# Mutating a minibinder against Rad50

The target is the DNA double-strand break repair Rad50 ATPase of Listeria costaricensis, possibly a single domain of it.

Target sequence: MDWNAHQIEQALLTNRREQNQAKDELEQIRREQNEQEWLEVDFKQMQQEEQALMELLRDGWQGGTATGFHYYLEDVQEEEHREWRKAIREKEETLNQQANQARNKLYDLEDQQRKLQKEITS

Starting minibinder: MEEELLKELEGIDLSEEDYELAKSIVELAVTGESSYTELIKILKDEARNSDNGEVIAIIYIIVRRIFFR

Predicted structure:
Amino acid sequence: MDWNAHQIEQALLTNRREQNQAKDELEQIRREQNEQEWLEVDFKQMQQEEQALMELLRDGWQGGTATGFHYYLEDVQEEEHREWRKAIREKEETLNQQANQARNKLYDLEDQQRKLQKEITS
Amino acid sequence: MEEELLKELEGIDLSEEDYELAKSIVELAVTGESSYTELIKILKDEARNSDNGEVIAIIYIIVRRIFFR
């Protein structure tokens, strides 16, 4: 085996390991994206339950103190909705950027593999 | 921590039943035995059957503090 063929074979082995690492990274990112989708569903259900409780409390408790309570909770819930939407948007953007980086790394590795394979066969 | 959270009930004229309700709900929340949404469902059921919405509202505020702060 000549020296050049041996070095190309070692580069192909390293390339394969790096491709597998990039694929594993993409799979992990997809799992995190799935978790985000479930968090959105759970958050919407939670909001519906909160709304139902607030309607019952408006019916069953009235007066000046109750009015203050309802204003307080409206303000806090609105702030929580804003914070939640911001956190979801930021996490989604981060995951998309990480997925793009991993995909680009995989494309570069696949291109490198094709070039190395040509060198062996030609 | 339960005692500190239950101090939000000070200044309210509570029956023993209402205090035991608050204590049980706070314990479920602190131990993680029930989720926030499950506790909201419990509070909904209590609100339907109770004339004392002030107690239910304060318990709800306490539950929110456990899960969001």

All structures and changes in binding described here are computed predictions, not measurements.

## Trial 1

What does serine in place of the binder's Gly53 do?

Predicted affinity rises. Glycine, in the binder's fourth helix, only grazes the target's Leu57 and Trp61, whereas serine rests against Leu57 and Gly60. A small side chain probably fills spare room there and may also steady the helix. This design becomes the parent, the best so far and the base for further mutations.

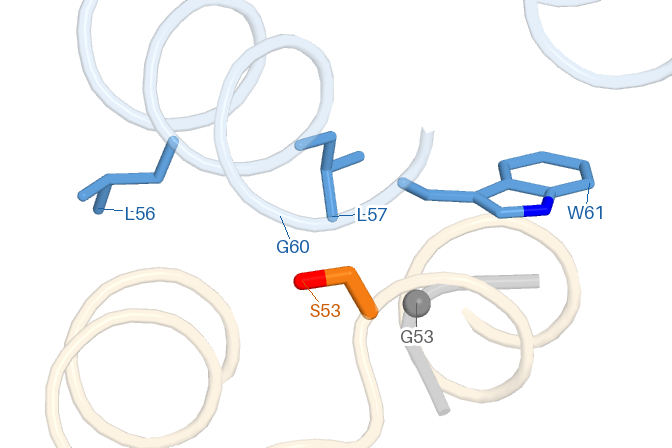
Serine in place of Gly53 near the target's Leu57, Gly60 and Trp61, with the old side chain gray, the new orange and target residues blue. Each close-up shows one of several predicted models, with close polar atoms joined by dashes; the description keeps to bonds found in a majority of the models.

## Trial 2

How does the binder fare with tyrosine in place of Ile40, valine in place of Lys41 and lysine in place of Glu54?

Computed binding drops sharply, and the model cannot place the binder reliably. In the parent, Ile40 touches the target's Glu49 and Leu53, Lys41 touches Glu49, and Glu54 lies against Trp61. Crowding by tyrosine or the changes in charge could be responsible. The parent stays.

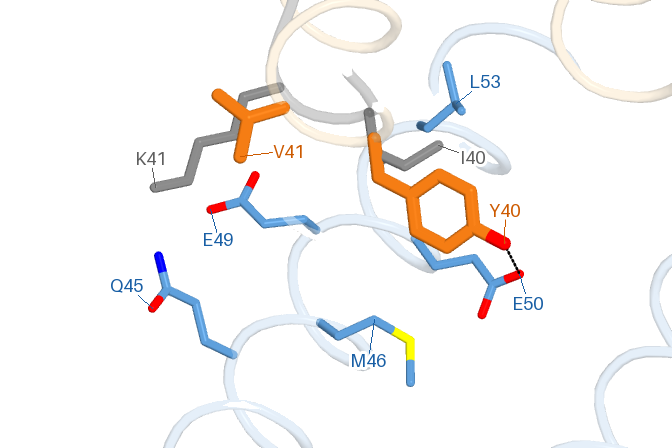
Tyrosine in place of Ile40 and valine in place of Lys41, near the target's Glu49, Glu50 and Leu53.

## Trial 3

What happens with alanine in place of the binder's Ile61?

Predicted affinity holds about level, and the parent is kept. Alanine still touches the target's Phe69 but no longer reaches Leu73, and the binder's Tyr60 loses its hydrogen bond to the target's Gln77. Extra bulk at position 61 seems to add little.

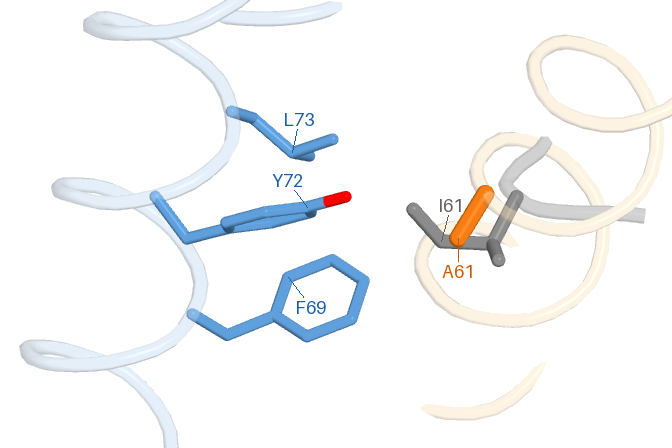
Alanine in place of Ile61, beside the target's Phe69, Tyr72 and Leu73.

## Trial 4

What comes of giving the binder valine in place of Asp13, tyrosine in place of Ile58 and methionine in place of Arg64?

The design comes out ahead in the prediction and becomes the parent. Ile58 only brushed the target's Phe69, while tyrosine nestles against both Trp61 and Phe69. Methionine trades arginine's salt bridges to the target's Glu50 and Glu80 for packing on Leu73, Val76 and Gln77. Position 13, in a loop, makes no lasting contact either way. Better cover of the target's nonpolar surface is a plausible cause, though no mutation can be credited alone.

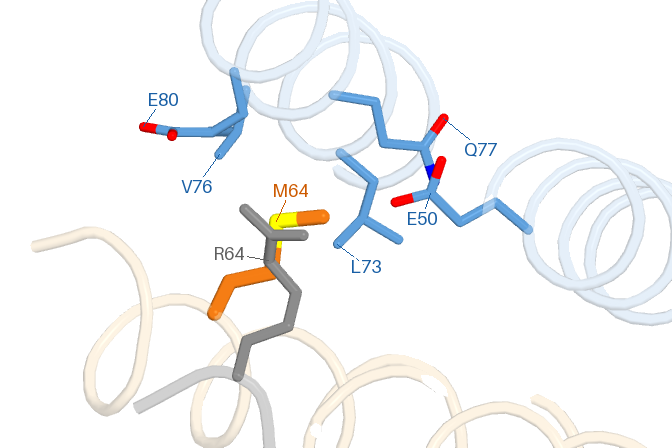
Methionine in place of Arg64, among the target's Glu50, Leu73, Val76, Gln77 and Glu80.

## Trial 5

How about arginine in place of the binder's Tyr36, isoleucine in place of Tyr60 and valine in place of Met64?

By the model, this design is far less likely to bind, with no dependable placement, so it is dropped. The parent's Tyr36 covers the target's Met46 and hydrogen-bonds to Glu50, and its Tyr60 spans Leu53, Met54 and Leu73 while hydrogen-bonding to Gln77. Losing both rings and shortening residue 64 probably removes too much packing.

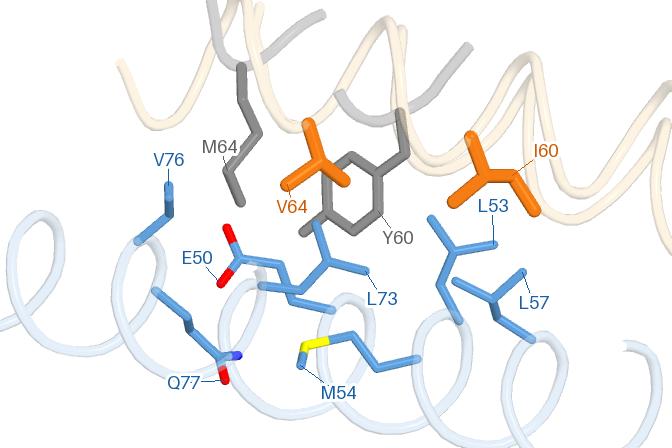
Isoleucine in place of Tyr60 and valine in place of Met64, near the target's Leu53, Met54, Leu73 and Gln77.

## Trial 6

What follows from valine in place of the binder's Ile40, arginine in place of Lys41 and alanine in place of Ile61?

Computed binding goes up, and all three mutations pass into the new parent. In the binder's third helix, valine keeps the contacts with the target's Glu49 and Leu53 and adds Glu50, while arginine gains a salt bridge to Glu49. Alanine gives up the target's Tyr72 and Leu73 but keeps Phe69. Since alanine alone changed little in an earlier parent, the gain may come from positions 40 and 41.

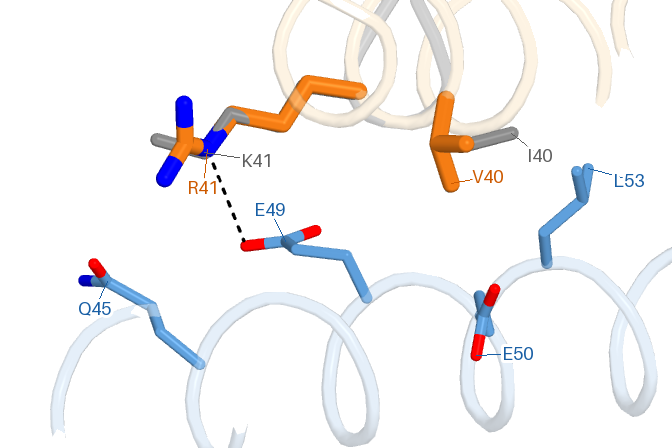
Valine in place of Ile40 and arginine in place of Lys41, by the target's Glu49, Glu50 and Leu53.

## Trial 7

Does leucine in place of the binder's Ala61 change anything?

The prediction hardly moves, so alanine stays. Leucine reaches the target's Tyr72 and Leu73 as well as Phe69. As in trial 3, wider contact from this position brings no clear benefit.

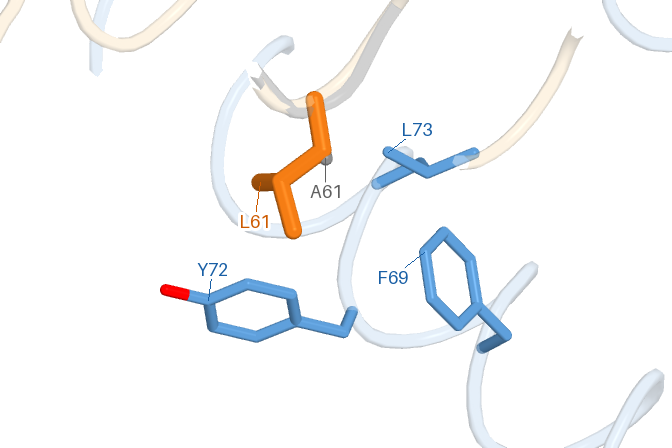
Leucine in place of Ala61, beside the target's Phe69, Tyr72 and Leu73.

## Trial 8

What is the effect of isoleucine in place of the binder's Asp51, arginine in place of Met64 and asparagine in place of Arg69?

Predicted affinity falls, and the parent stands. Arginine regains the salt bridges to the target's Glu50 and Glu80 but gives up packing on Leu73 and Val76. Loop positions 51 and 69 have no stable target contact before or after. Together with trial 4, this suggests that nonpolar packing suits position 64 better than charge pairing, although the loop mutations could contribute.

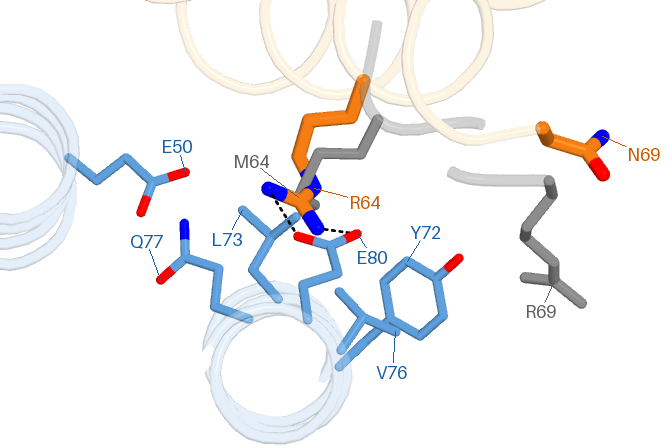
Arginine in place of Met64 and asparagine in place of Arg69, with the target's Glu50, Leu73, Val76 and Glu80.

## Trial 9

What about phenylalanine in place of the binder's Arg69?

Computed binding is essentially unchanged, and the mutation is not kept. The ring settles on the target's Val76, where arginine made no lasting contact. A contact from the very end of the chain may be too mobile to matter.

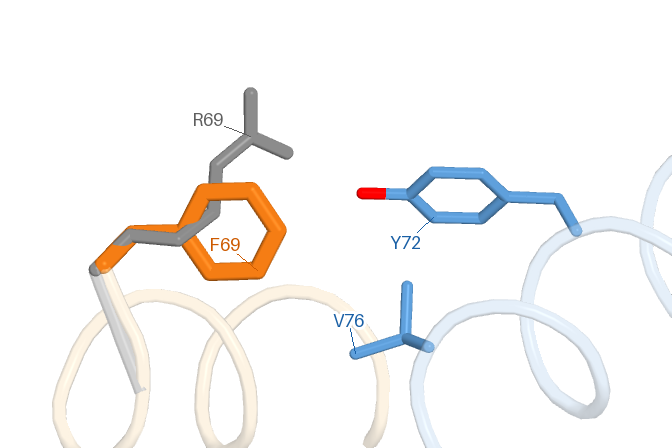
Phenylalanine in place of Arg69, near the target's Tyr72 and Val76.

## Trial 10

How does tyrosine in place of the binder's Phe68 compare?

It comes out about even in the prediction, leaving the parent as it is. Either ring lies against the target's Glu80, and the added hydroxyl offers no evident advantage.

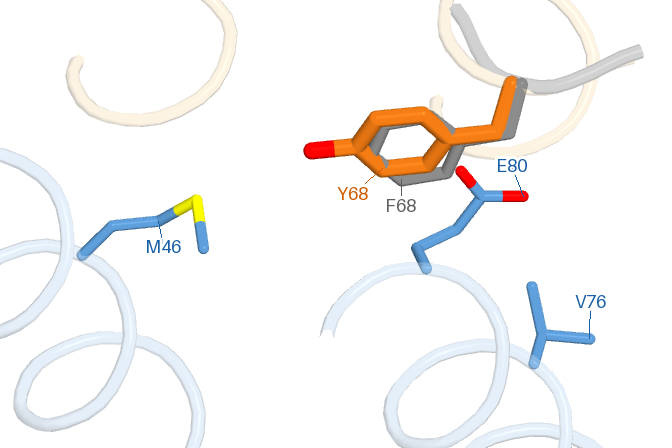
Tyrosine in place of Phe68, near the target's Met46, Val76 and Glu80.

## Trial 11

Where do phenylalanine in place of Tyr36, glycine in place of Ser53 and serine in place of Met64 leave the binder?

It comes out behind in the prediction and is set aside. Phenylalanine still packs on the target's Met46 and Glu50 but cannot hydrogen-bond. Glycine loses the snug contact with Leu57 and Gly60, undoing the mutation of trial 1. Serine at 64 hydrogen-bonds to the target's Glu80 but leaves Leu73 and Val76. Each loss could play a part.

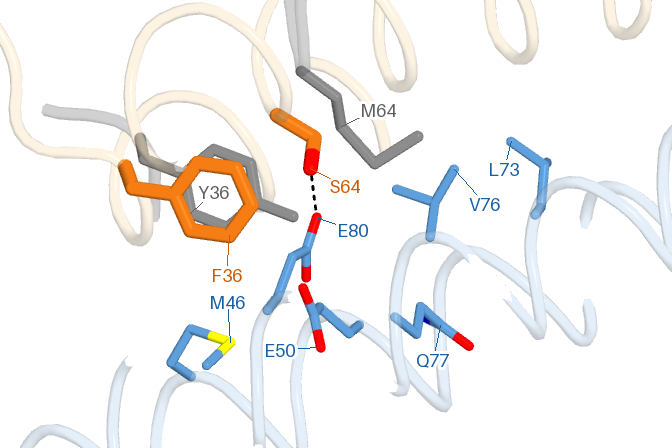
Phenylalanine in place of Tyr36 and serine in place of Met64, near the target's Met46, Glu50, Leu73 and Glu80.

## Trial 12

What does lysine in place of the binder's Phe68 do?

Predicted affinity stays much the same, as does the parent. The ring's packing on the target's Glu80 gives way to glancing contact with Glu79 and Glu80, with no salt bridge despite the opposite charges. Position 68 appears undemanding.

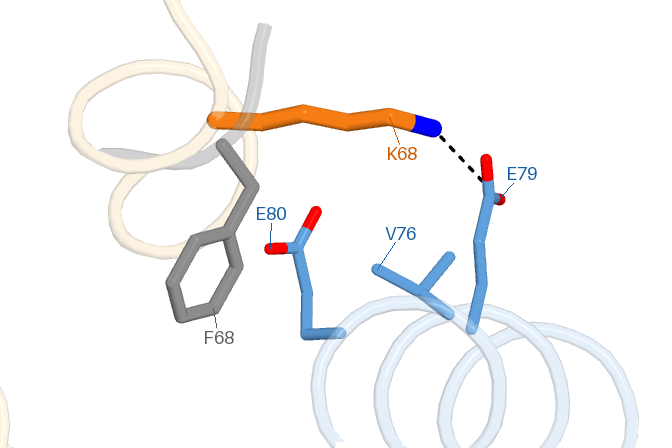
Lysine in place of Phe68, near the target's Glu79 and Glu80.

## Trial 13

How does the binder respond to tyrosine in place of Lys44, leucine in place of Glu54 and tryptophan in place of Ile56?

Computed binding goes down steeply, and the mutations are discarded. Tyrosine loses lysine's salt bridge to the target's Glu49 and its contact with Leu53. Leucine sits on the target's Leu57 and Gly60 rather than Trp61, and tryptophan only skims Leu53 where isoleucine packed on Leu57. The binder's Ala47 and Arg48 leave the target's Leu56, while its first few residues now meet the target's Trp61 and Phe69. This suggests that the whole binder has shifted, perhaps pushed by the larger rings.

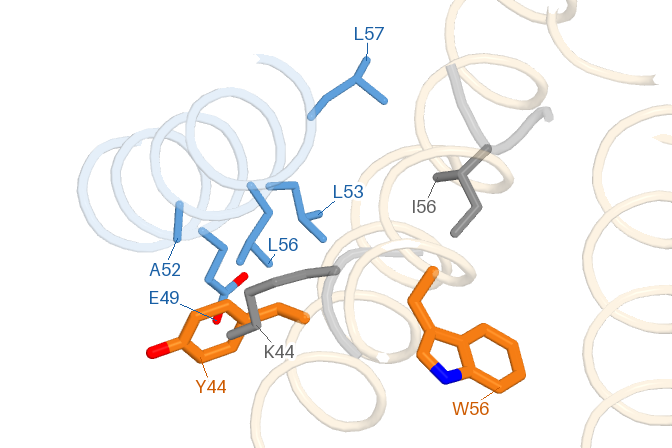
Tyrosine in place of Lys44 and tryptophan in place of Ile56, with the target's Glu49, Ala52, Leu53 and Leu57.

## Trial 14

What results from tryptophan in place of the binder's Thr37, arginine in place of Val40 and tyrosine in place of Ala61?

Predicted affinity falls a long way and no convincing complex emerges, so the parent remains. Its Thr37 touches the target's Met46, its Val40 fits against Glu49, Glu50 and Leu53, and its Ala61 meets Phe69. All three replacements are much larger and may not fit. Position 61 accepts leucine, but that says little about a rigid ring.

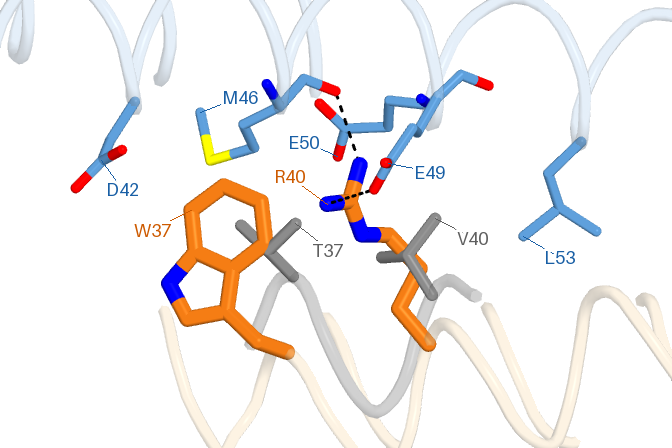
Arginine in place of Val40 and tryptophan in place of Thr37, near the target's Met46, Glu49, Glu50 and Leu53.

## Trial 15

Does serine in place of the binder's Ala47 make a difference?

The model finds it about as likely to bind, and alanine is retained. Both small side chains rest on the target's Leu56, so the hydroxyl seems to be tolerated without helping.

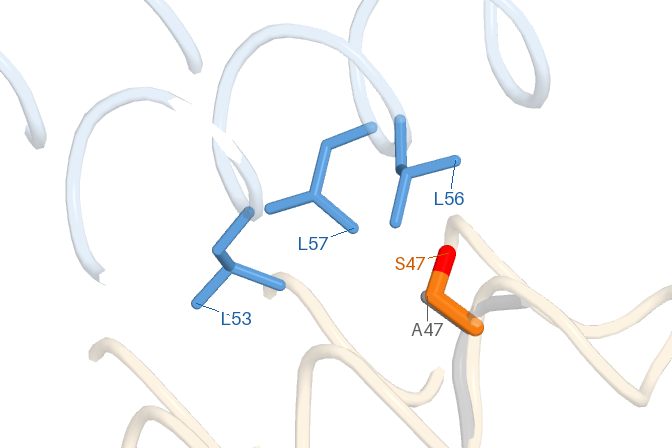
Serine in place of Ala47, near the target's Leu53, Leu56 and Leu57.

## Trial 16

What happens with valine in place of the binder's Glu54, asparagine in place of Ala57 and asparagine in place of Phe68?

The design falls far behind in the prediction, its position on the target uncertain, and is not kept. In the parent, Glu54 and Ala57 both touch the target's Trp61, and Ala57 also meets Phe69. A larger, polar asparagine may sit poorly against those rings. Position 68, which tolerated lysine, is a less likely cause.

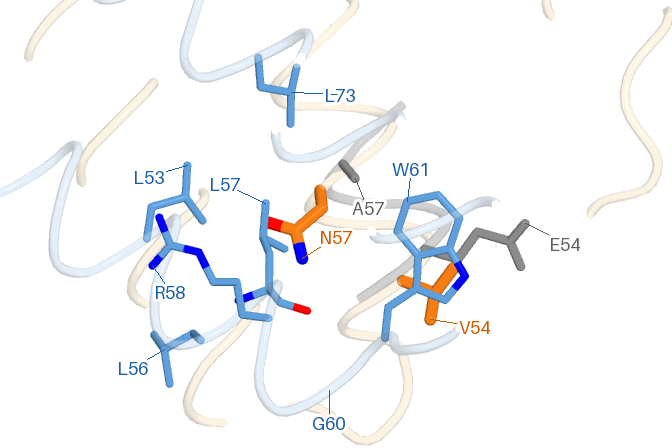
Asparagine in place of Ala57 and valine in place of Glu54, laid onto the parent's pose near the target's Leu57, Gly60 and Trp61.

## Trial 17

How do isoleucine in place of Val40, valine in place of Glu54 and aspartate in place of Tyr60 affect the binder?

Computed binding is much lower, with no trustworthy arrangement of the two chains, and the parent is unchanged. Earlier parents carried Ile40, which points toward the other mutations. Aspartate puts a short, charged side chain where tyrosine covered the target's Leu53, Met54 and Leu73, and valine may disturb the contact with Trp61.

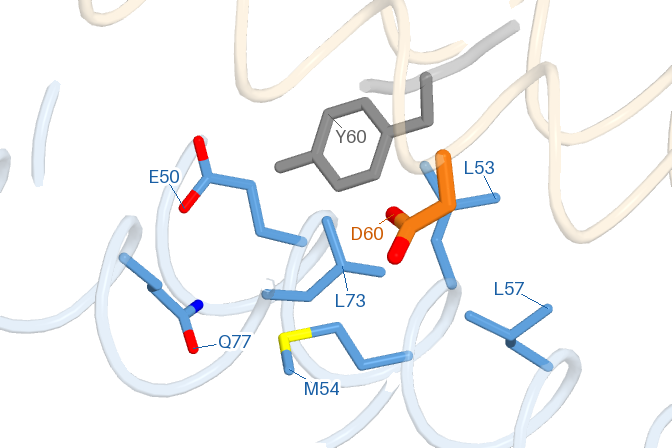
Aspartate in place of Tyr60, among the target's Leu53, Met54, Leu73 and Gln77.

## What the predictions favor

The best design is the parent from trial 6, carrying Val13, Val40, Arg41, Ser53, Tyr58, Ala61 and Met64. Its predicted affinity is far above that of the start, and its interface is modelled with confidence.

Final sequence: MEEELLKELEGIVLSEEDYELAKSIVELAVTGESSYTELVRILKDEARNSDNSEVIAYIYAIVMRIFFR

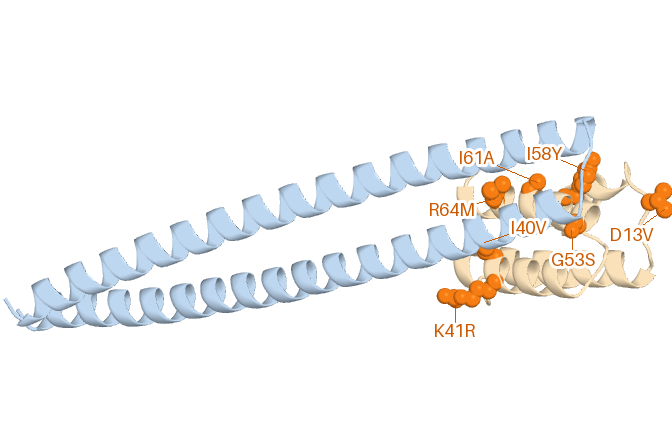
The final complex, with the target pale blue, the binder pale orange and side chains that differ from the start as orange spheres.

The predictions favor covering the target's nonpolar surface from the binder's fourth helix: Tyr60 over the target's Leu53, Met54 and Leu73, Tyr58 and a small Ala57 against Trp61 and Phe69, and a long, nonpolar Met64 on Leu73 and Val76. The binder's Ile56 and Ser53 meet the target's Leu57, and that serine is the only mutation that raises predicted affinity when tried alone.

In the third helix, the favored design has a compact nonpolar residue at 40, positive side chains at 41 and 44 for the target's Glu49, and Tyr36 hydrogen-bonded to Glu50. Binder positions 47, 61, 68 and 69 accept the single mutations tried with little predicted effect.

The predictions argue against bulky residues at binder positions 37, 40, 44 and 56, arginine or serine at 64, and replacing Glu54 or Tyr60. Each of these was tried only alongside other mutations, so its own cost remains uncertain.